The target is phage head completion protein from Sphingobacterium, and the sequence given here may be only one domain of it.

Target sequence: MISANRLNERINVLRATEVELPDGSISKTWTMLHSPFCEVEEKDASIDVIASQDNIGQVAIFTMRYNPEVFYHIGDRIEWRGRNFKIHSFNVDSLRTKTVIIARMHNETTQM

Starting binder, a 73-residue minibinder: SEYERARYLARNQFSVYVILYIFDNPGATLKEIDEFAKEAAREAMKDQGLAGDEDVFKMLMRYKYDVLDFLAN

Predicted starting complex, target first:
Amino acid sequence: MISANRLNERINVLRATEVELPDGSISKTWTMLHSPFCEVEEKDASIDVIASQDNIGQVAIFTMRYNPEVFYHIGDRIEWRGRNFKIHSFNVDSLRTKTVIIARMHNETTQM
Amino acid sequence: SEYERARYLARNQFSVYVILYIFDNPGATLKEIDEFAKEAAREAMKDQGLAGDEDVFKMLMRYKYDVLDFLAN
Repeated sequence: MISANRLNERINVLRATEVELPDGSISKTWTMLHSPFCEVEEKDASIDVIASQDNIGQVAIFTMRYNPEVFYHIGDRIEWRGRNFKIHSFNVDSLRTKTVIIARMHNETTQM
Repeated sequence: SEYERARYLARNQFSVYVILYIFDNPGATLKEIDEFAKEAAREAMKDQGLAGDEDVFKMLMRYKYDVLDFLAN
């Protein structure tokens, strides 16, 4: 069980829905799925096994209470403090008390 | 399908385990990561009801490289 006072960050979790425009092109619309409180740990990937990396993107670990009504997809987006992260992977602990999400920050704009 | 969902969840669990190991052990060699990945794969498979499925084990061990690529990019 994770203590509520460690869940002091609010995030938005979003999922893309693709819509075909009249001209035949595809447009993405992002819909908020969930806005949980979580603990956030940011990591710079200073890892010896990953050689010759000039620009190591920022990875963040988001830990939150388990919510059985939410099922995450690879490619879902997290918005946190004006920054956007693409979800890579997630796990629910064996006691079903918490969810851990691993995501990488995008440096692109949030205007989509 | 239930099998596809179990594989999907196992892959996600495996990925989290390997990534957290790498962050907790920044000096780990590729050999050390590979050995940990074998343990993580077996644990994820057990947790998702896939214990003993050697095709899934092979898929996870191949997916380790996609996890490393994610961290590099």

The structures described below are computer models, and whether a substitution helps, hurts or leaves binding unchanged is likewise a computed judgment, not a laboratory measurement.

### Ser15Lys

This variant exchanges a small polar residue on the binder's first helix for a long, positively charged one. It comes out behind the starting design in the prediction, so the parent sequence is unchanged. Ser15 only grazes target His88 and Ser89, whereas Lys15 lies against both. Nearby, binder Asn12 loses its contact with target Ser89, and farther off the backbone of binder Leu71 gives up a hydrogen bond to target Arg104. Binder Asp66 gains a hydrogen bond to His88, which evidently does not compensate. A likely reason is size: the bulkier side chain makes its own contacts at the expense of a neighbor's.

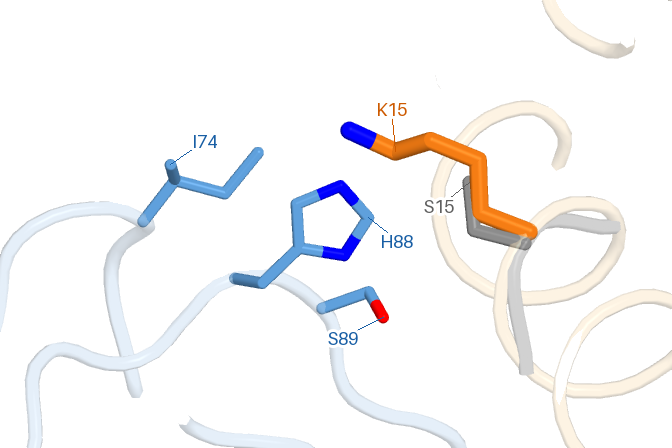
Close-up of Ser15Lys, with the old side chain in gray, the new one in orange and target residues Ile74, His88 and Ser89 in blue. In every panel, a dashed line is a polar contact in that particular model; the text follows the consensus of the predictions, so the two can differ.

### Ser15Ile, Ile22Met and Phe23Tyr

Three substitutions on helix 1 are made together in the starting design: a greasy, branched residue at 15, a more flexible one at 22, and a hydroxyl added to the aromatic ring at 23. The variant is predicted to weaken binding by a large margin, and the parent stays as it was. Ile15 now touches target Ser89, but binder Asn12 again loses its own contact there. Met22 keeps the contact with target Ile47 that Ile22 had. Tyr23 keeps Phe23's contacts with Lys43 and Val59 of the target and adds Ile47. The backbone of binder Asn73 also gains a hydrogen bond to Arg104. Most of these changes look favorable, so the contacts do not explain so large a loss, and the trio alone cannot say which substitution is to blame.

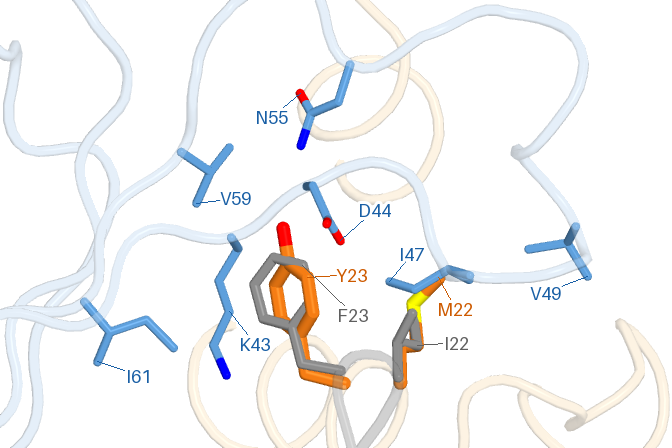
Close-up of Phe23Tyr and Ile22Met, with target residues Lys43, Asp44, Ile47, Val49, Asn55, Val59 and Ile61.

### Arg11Met, Phe23Leu and Asp66Thr

Here two helix 1 residues and one on helix 3 change: a charged side chain becomes greasy at 11, an aromatic ring becomes a smaller aliphatic group at 23, and an acid becomes a neutral polar residue at 66. The variant underperforms the parent sequence in silico, and the parent is retained. At position 11 both side chains just reach target Ile74, and at 66 neither makes a lasting contact. The clearest difference is at 23, where Phe touches target Lys43 and Val59 but Leu keeps only Lys43. The smaller side chain probably covers less of this greasy patch, though with three substitutions made at once the loss cannot be pinned on it. The backbone hydrogen bond to Arg104 also passes from binder Leu71 to Asn73.

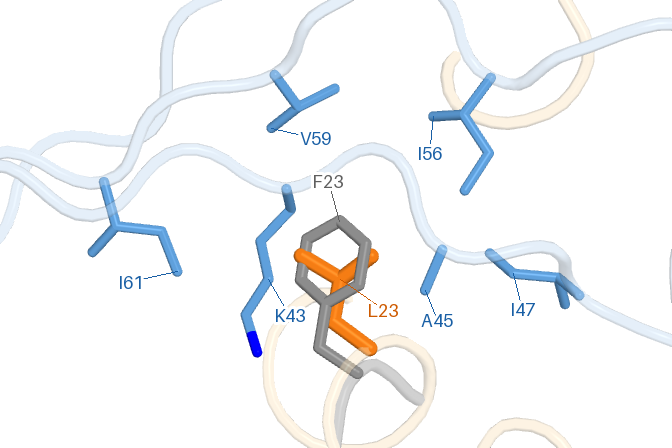
Close-up of Phe23Leu, with target residues Lys43, Ala45, Ile47, Ile56, Val59 and Ile61.

### Val16Thr

Val16 sits in the middle of helix 1, and threonine has nearly the same size and shape but carries a hydroxyl. The exchange is predicted to diminish binding, and the parent remains in place. Val16 lies against target Ser89, Phe90, Asn91 and Ile102. Thr16 keeps Asn91 and Ile102 and forms hydrogen bonds to Ser89 and to the backbone of Phe90, while binder Asn12 loses its contact with Ser89. Two new hydrogen bonds therefore accompany a worse result. Perhaps burying a polar group here costs more than those bonds return.

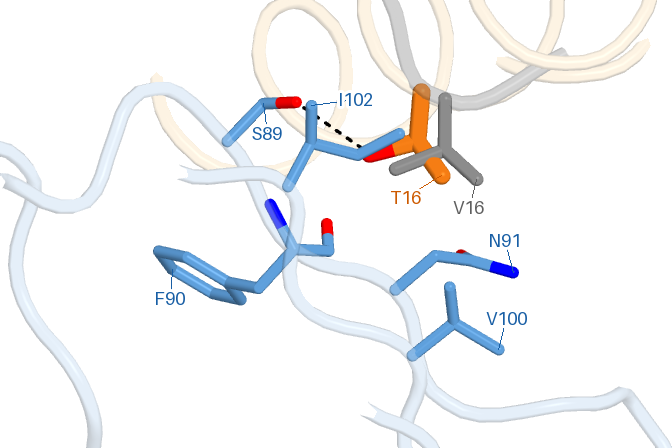
Close-up of Val16Thr, with target residues Ser89, Phe90, Asn91, Val100 and Ile102.

### Arg5Ala, Tyr8Arg and Phe70Glu

This variant trims a charged residue near the start of helix 1, replaces an aromatic with a positive charge one turn later, and puts a negative charge in place of an aromatic on helix 3. A large predicted loss follows, and the parent is kept. In the parent, Arg5 rests on target Phe71; Tyr8 covers Phe71, Ile74 and Phe90 and its side chain bonds to the backbone of Ile74; Phe70 spans Val59, His88, Ile102 and Arg104. The model finds no reliable placement for the variant, so its new contacts cannot be read. Losing two aromatic side chains from largely greasy surroundings is a plausible cause, but the three substitutions are not separated.

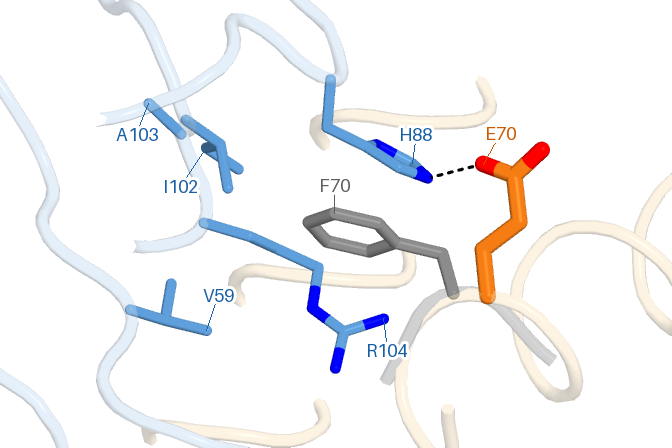
Close-up of Phe70Glu, with target residues Val59, His88, Ile102, Ala103 and Arg104.

### Tyr8Lys and Val16Tyr

Both substitutions fall on helix 1: an aromatic gives way to a flexible positive charge at 8, and a compact aliphatic residue to a large aromatic at 16. The pair falls far behind the parent sequence in the prediction and is set aside. Once more the model offers no trustworthy position for the binder, so only what is at stake can be described: Tyr8's contacts with target Phe71, Ile74 and Phe90, and Val16's with Ser89, Phe90, Asn91 and Ile102. Lysine cannot supply an aromatic face, and tyrosine may be too large for the space valine fills. Either could be responsible.

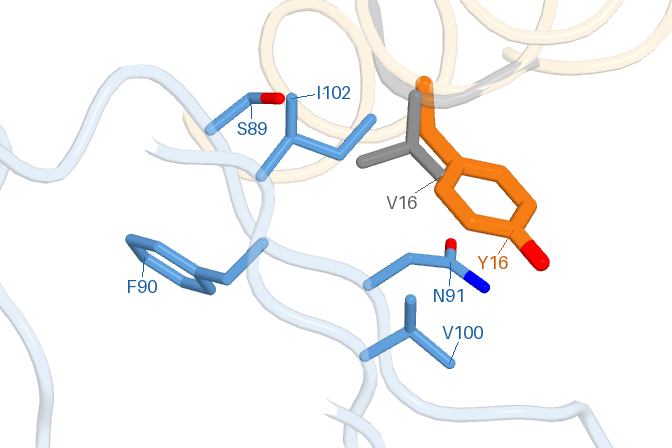
Close-up of Val16Tyr, with target residues Ser89, Phe90, Asn91, Val100 and Ile102.

### Leu71Asp

Near the end of helix 3, a greasy residue becomes an acid. The variant is predicted to weaken binding, leaving the parent sequence as it was. Leu71 offers a backbone hydrogen bond to target Arg104; Asp71 forms a salt bridge with that same arginine, an obvious match of charge. The surroundings suffer, however: binder Ile33 loses target Val49, Ala72 loses Ile50, and the backbone of Phe70 loses its hydrogen bond to Arg104. A new backbone hydrogen bond from binder Val67 to His88 is the other gain. The salt bridge seemingly does not repay what is lost around it.

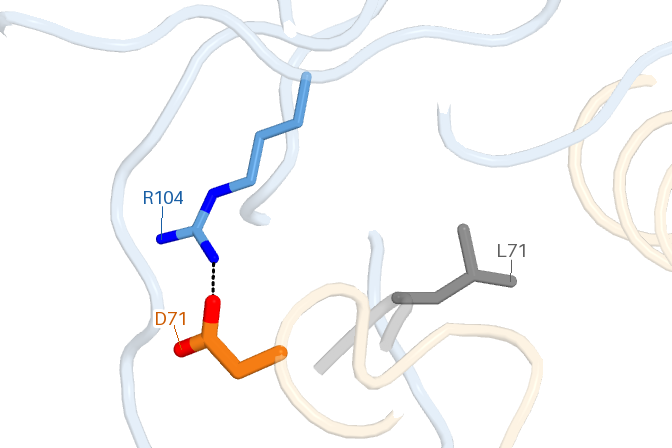
Close-up of Leu71Asp, with the old binder laid onto the new pose and target residue Arg104 shown.

### Leu30Phe and Tyr63His

An aliphatic residue on helix 2 becomes aromatic, and an aromatic on helix 3 becomes a smaller, more polar ring. Predicted binding is about level with the parent's, so the parent sequence is not replaced. Phe30 touches target Val49 just as Leu30 does. Tyr63 only brushes His88, and His63 makes no lasting contact. With so little altered at the interface, a near-tie is unsurprising.

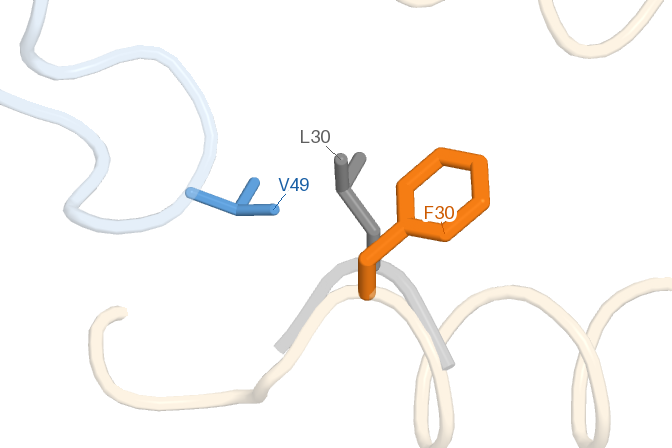
Close-up of Leu30Phe, with target residue Val49.

### Ile22Met and Phe23Tyr

These two neighboring helix 1 substitutions appeared earlier alongside Ser15Ile; here Ser15 is left alone. The pair outperforms the parent in silico and becomes the new parent sequence. Met22 still lies against target Ile47, while Tyr23 keeps Lys43 and Val59 and adds Ile47. The wider reach of Tyr23 may contribute, although the pair does not divide the credit. The comparison does settle an earlier question: the two variants differ only by Ser15Ile, so isoleucine at 15 accounts for the large predicted loss seen there.

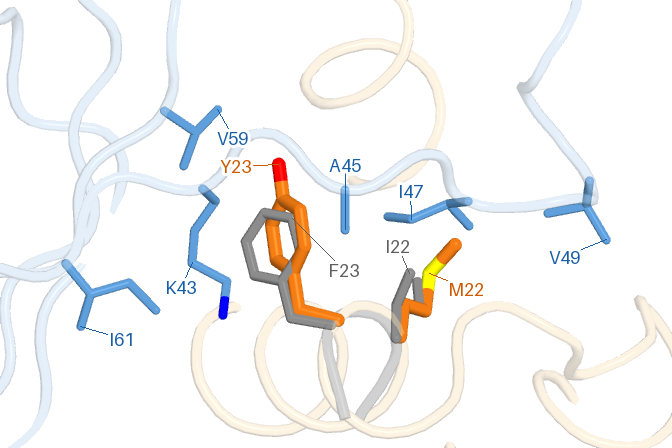
Close-up of Phe23Tyr and Ile22Met, with target residues Lys43, Ala45, Ile47, Val49, Val59 and Ile61.

### Tyr17Ala, Tyr21Trp and Asn73Glu

Two helix 1 aromatics change, one to a small residue and one to a larger ring, and the neutral C-terminal residue becomes an acid. The variant is predicted to strengthen binding and is carried forward as the parent. Tyr17 has only a marginal contact with target Asn91, which Ala17 gives up, and position 21 has no lasting contact before or after. At 73, a backbone hydrogen bond to target Arg104 is replaced by side-chain contact and a salt bridge. Opposite charges make Glu73 the likeliest contributor, but no variant tests it alone.

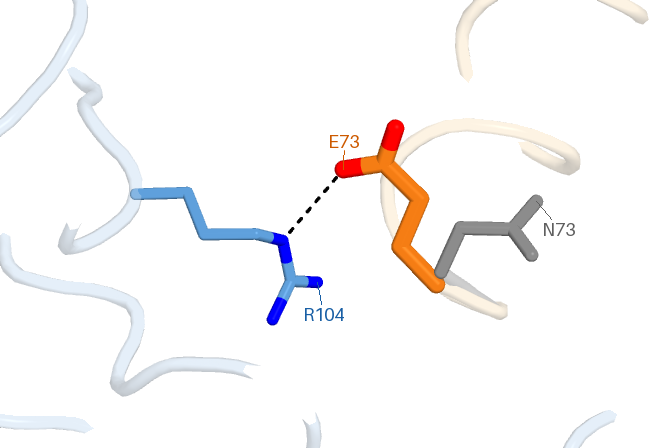
Close-up of Asn73Glu, with target residue Arg104.

### Asn12Val, Ile19Leu and Pro26Met

Two helix 1 residues and one in the following loop are altered: a polar side chain becomes greasy at 12, one aliphatic replaces another at 19, and a rigid proline becomes a flexible methionine at 26. The result is a large predicted loss, and the parent stands. In the parent, Asn12 touches target Ser89 and Phe90 and its side chain bonds to the backbone of Phe90; Ile19 meets Ile102; Pro26 shares a backbone-to-backbone hydrogen bond with Asp48. The variant's pose is too uncertain to show what replaces these. Valine's side chain cannot form Asn12's hydrogen bond, which may matter, but the other two substitutions are not excluded.

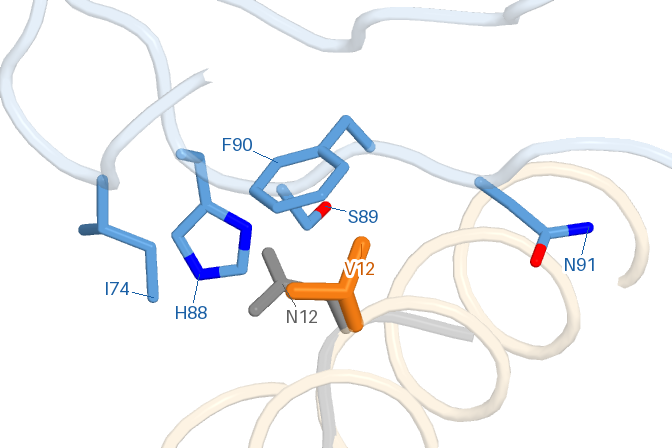
Close-up of Asn12Val, with the variant laid onto the earlier design's pose and target residues Ile74, His88, Ser89, Phe90 and Asn91 shown.

### Asp66Val

On helix 3, an acid is replaced by a greasy residue of modest size. Binding is predicted to diminish, so the parent is unchanged. Asp66 forms a hydrogen bond to target His88, while Val66 has no lasting contact. Since this is a single substitution, the loss belongs to it, and the missing polar partner for His88 is a reasonable explanation.

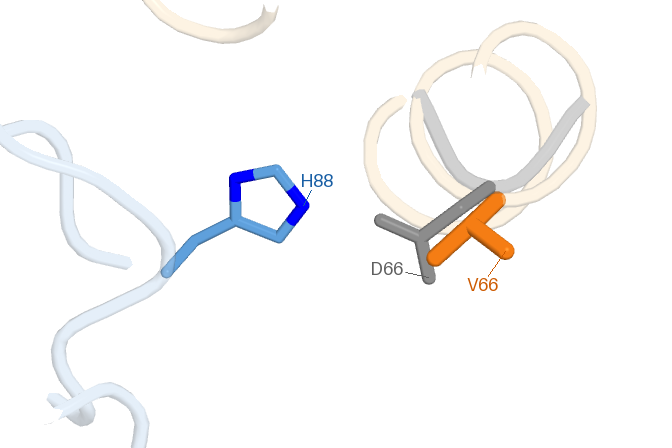
Close-up of Asp66Val, with target residue His88.

### Tyr63Gln

Also on helix 3, a bulky aromatic gives way to a flexible, uncharged polar side chain. The variant comes out ahead in the prediction and becomes the parent sequence. Tyr63 makes no lasting contact in the parent, and Gln63 merely skims target His88. That is too little to explain the gain.

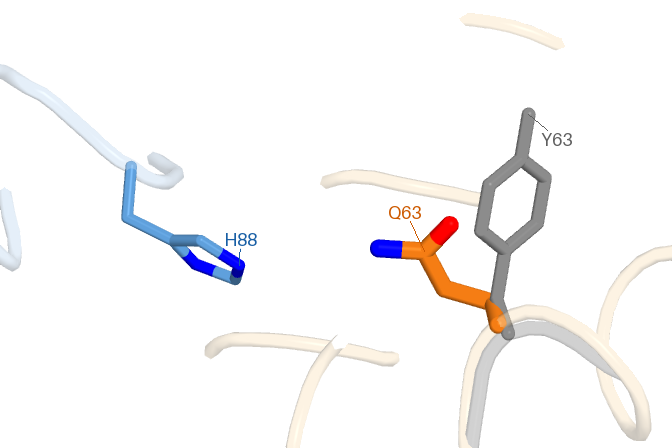
Close-up of Tyr63Gln, with target residue His88.

### Phe70Asn

Phe70, on helix 3, is replaced by a small polar residue. A large loss in predicted binding follows, and the parent is retained. Phe70 covers target Val59, His88, Ile102 and Arg104, and its backbone bonds to Arg104. Asn70 has only faint contact with His88 and Arg104. Hydrogen bonds made by binder Tyr8, Pro26 and Asp66 disappear too, while Asn12 gains a contact with Ile74. Asparagine is probably too small and too polar to cover this patch.

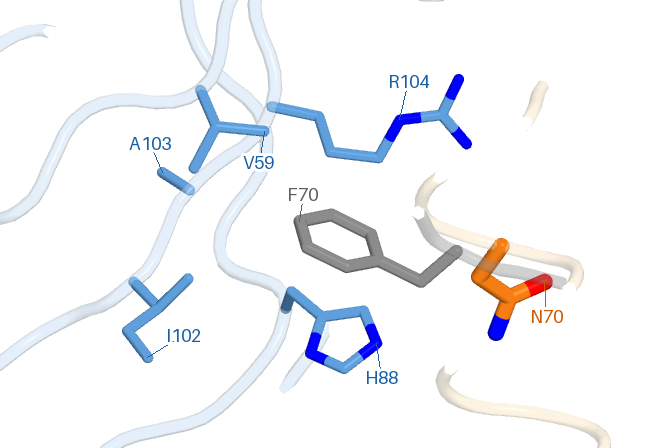
Close-up of Phe70Asn, with target residues Val59, His88, Ile102, Ala103 and Arg104.

### Leu20Val, Met22Phe and Phe70Lys

Two helix 1 side chains change, one becoming shorter and the other aromatic, and the helix 3 aromatic becomes a positive charge. The variant is far behind the parent in silico and is not adopted. At stake are Leu20's contacts with target Ile61 and Ile102, Met22's with Ile47 and Ile50, and the broad coverage by Phe70. No dependable pose emerges. Lysine would bring positive charge close to target Arg104, a likely problem, though the trio leaves each share unknown.

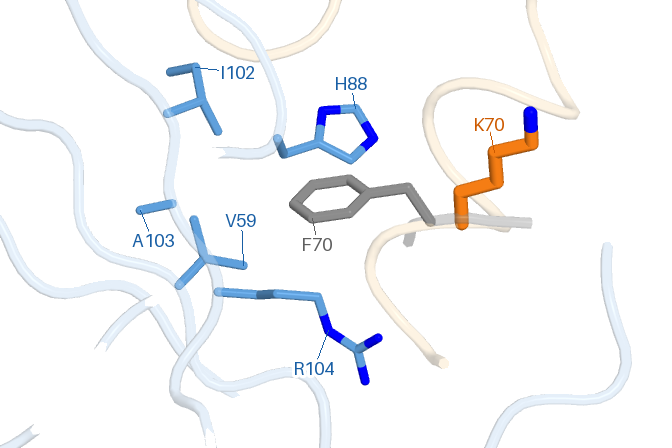
Close-up of Phe70Lys, with target residues Val59, His88, Ile102, Ala103 and Arg104.

### Phe70Trp

The same helix 3 position now receives a larger aromatic. Predicted binding is essentially unchanged, and the parent sequence stays. Trp70 keeps every contact of Phe70, including the backbone hydrogen bond to Arg104, and adds target Ala103. Binder Ile33 also gains Val49. Against this, Asp66 loses its hydrogen bond to His88, Leu71 loses its backbone hydrogen bond to Arg104, and Glu73 loses some contact with that arginine. Gains and losses appear to offset each other.

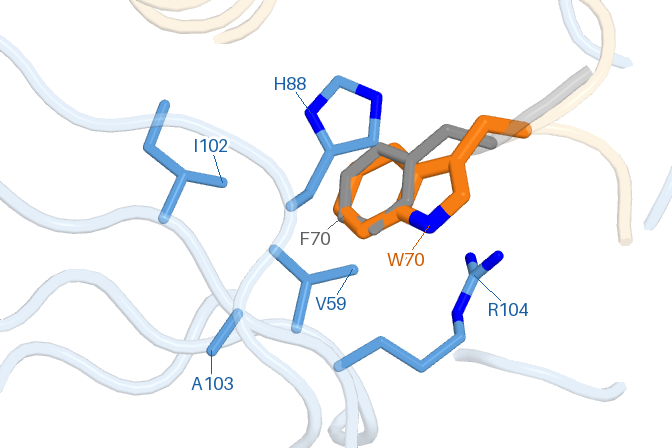
Close-up of Phe70Trp, with target residues Val59, His88, Ile102, Ala103 and Arg104.

### The final design

The best design is the variant that introduced Tyr63Gln, which also carries Ile22Met, Phe23Tyr, Tyr17Ala, Tyr21Trp and Asn73Glu. It is predicted to bind far better than the starting sequence, and its modelled interface is confident.

Final sequence: SEYERARYLARNQFSVAVILWMYDNPGATLKEIDEFAKEAAREAMKDQGLAGDEDVFKMLMRQKYDVLDFLAE

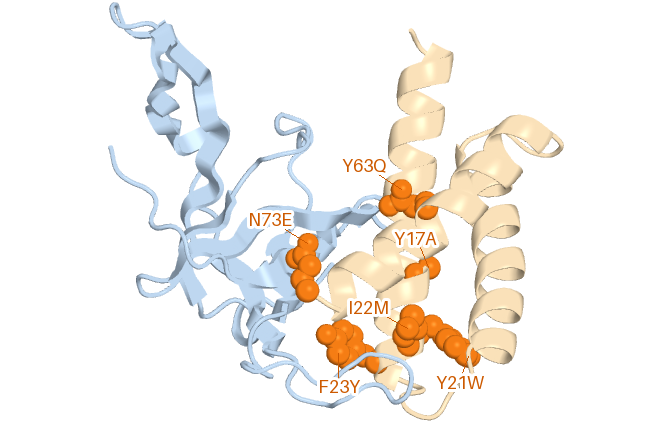
The whole final complex, with the target in pale blue, the binder in pale orange, and side chains that differ from the start as orange spheres.

### What this target wants from a binder

The predictions favor an aromatic at binder position 70, against target Val59, His88, Ile102 and Arg104. Phenylalanine and tryptophan do about equally well, asparagine alone is very costly, and the charged replacements appear only in groups that fail. Tyrosine at 8 seems to suit target Phe71, Ile74 and Phe90, though its replacements were never tested alone.

Along the middle of helix 1, the predictions favor a small residue at 15, since both lysine and isoleucine do harm, and valine at 16, where even threonine costs something. Asparagine at 12 looks worth keeping for its bond to the backbone of Phe90, with less certainty. Methionine at 22 with tyrosine at 23 is a favorable pair beside Lys43, Ile47 and Val59.

At the edge, Glu73 is a promising partner for target Arg104, but Leu71Asp warns that a salt bridge can cost more than it brings. Asp66 is better kept than replaced by valine, and glutamine is preferred to tyrosine at 63 for reasons the contacts do not reveal. Above all, the predictions advise against placing polar or charged side chains where the binder covers the target's greasy surface, and against adding bulk where helix 1 already fits closely.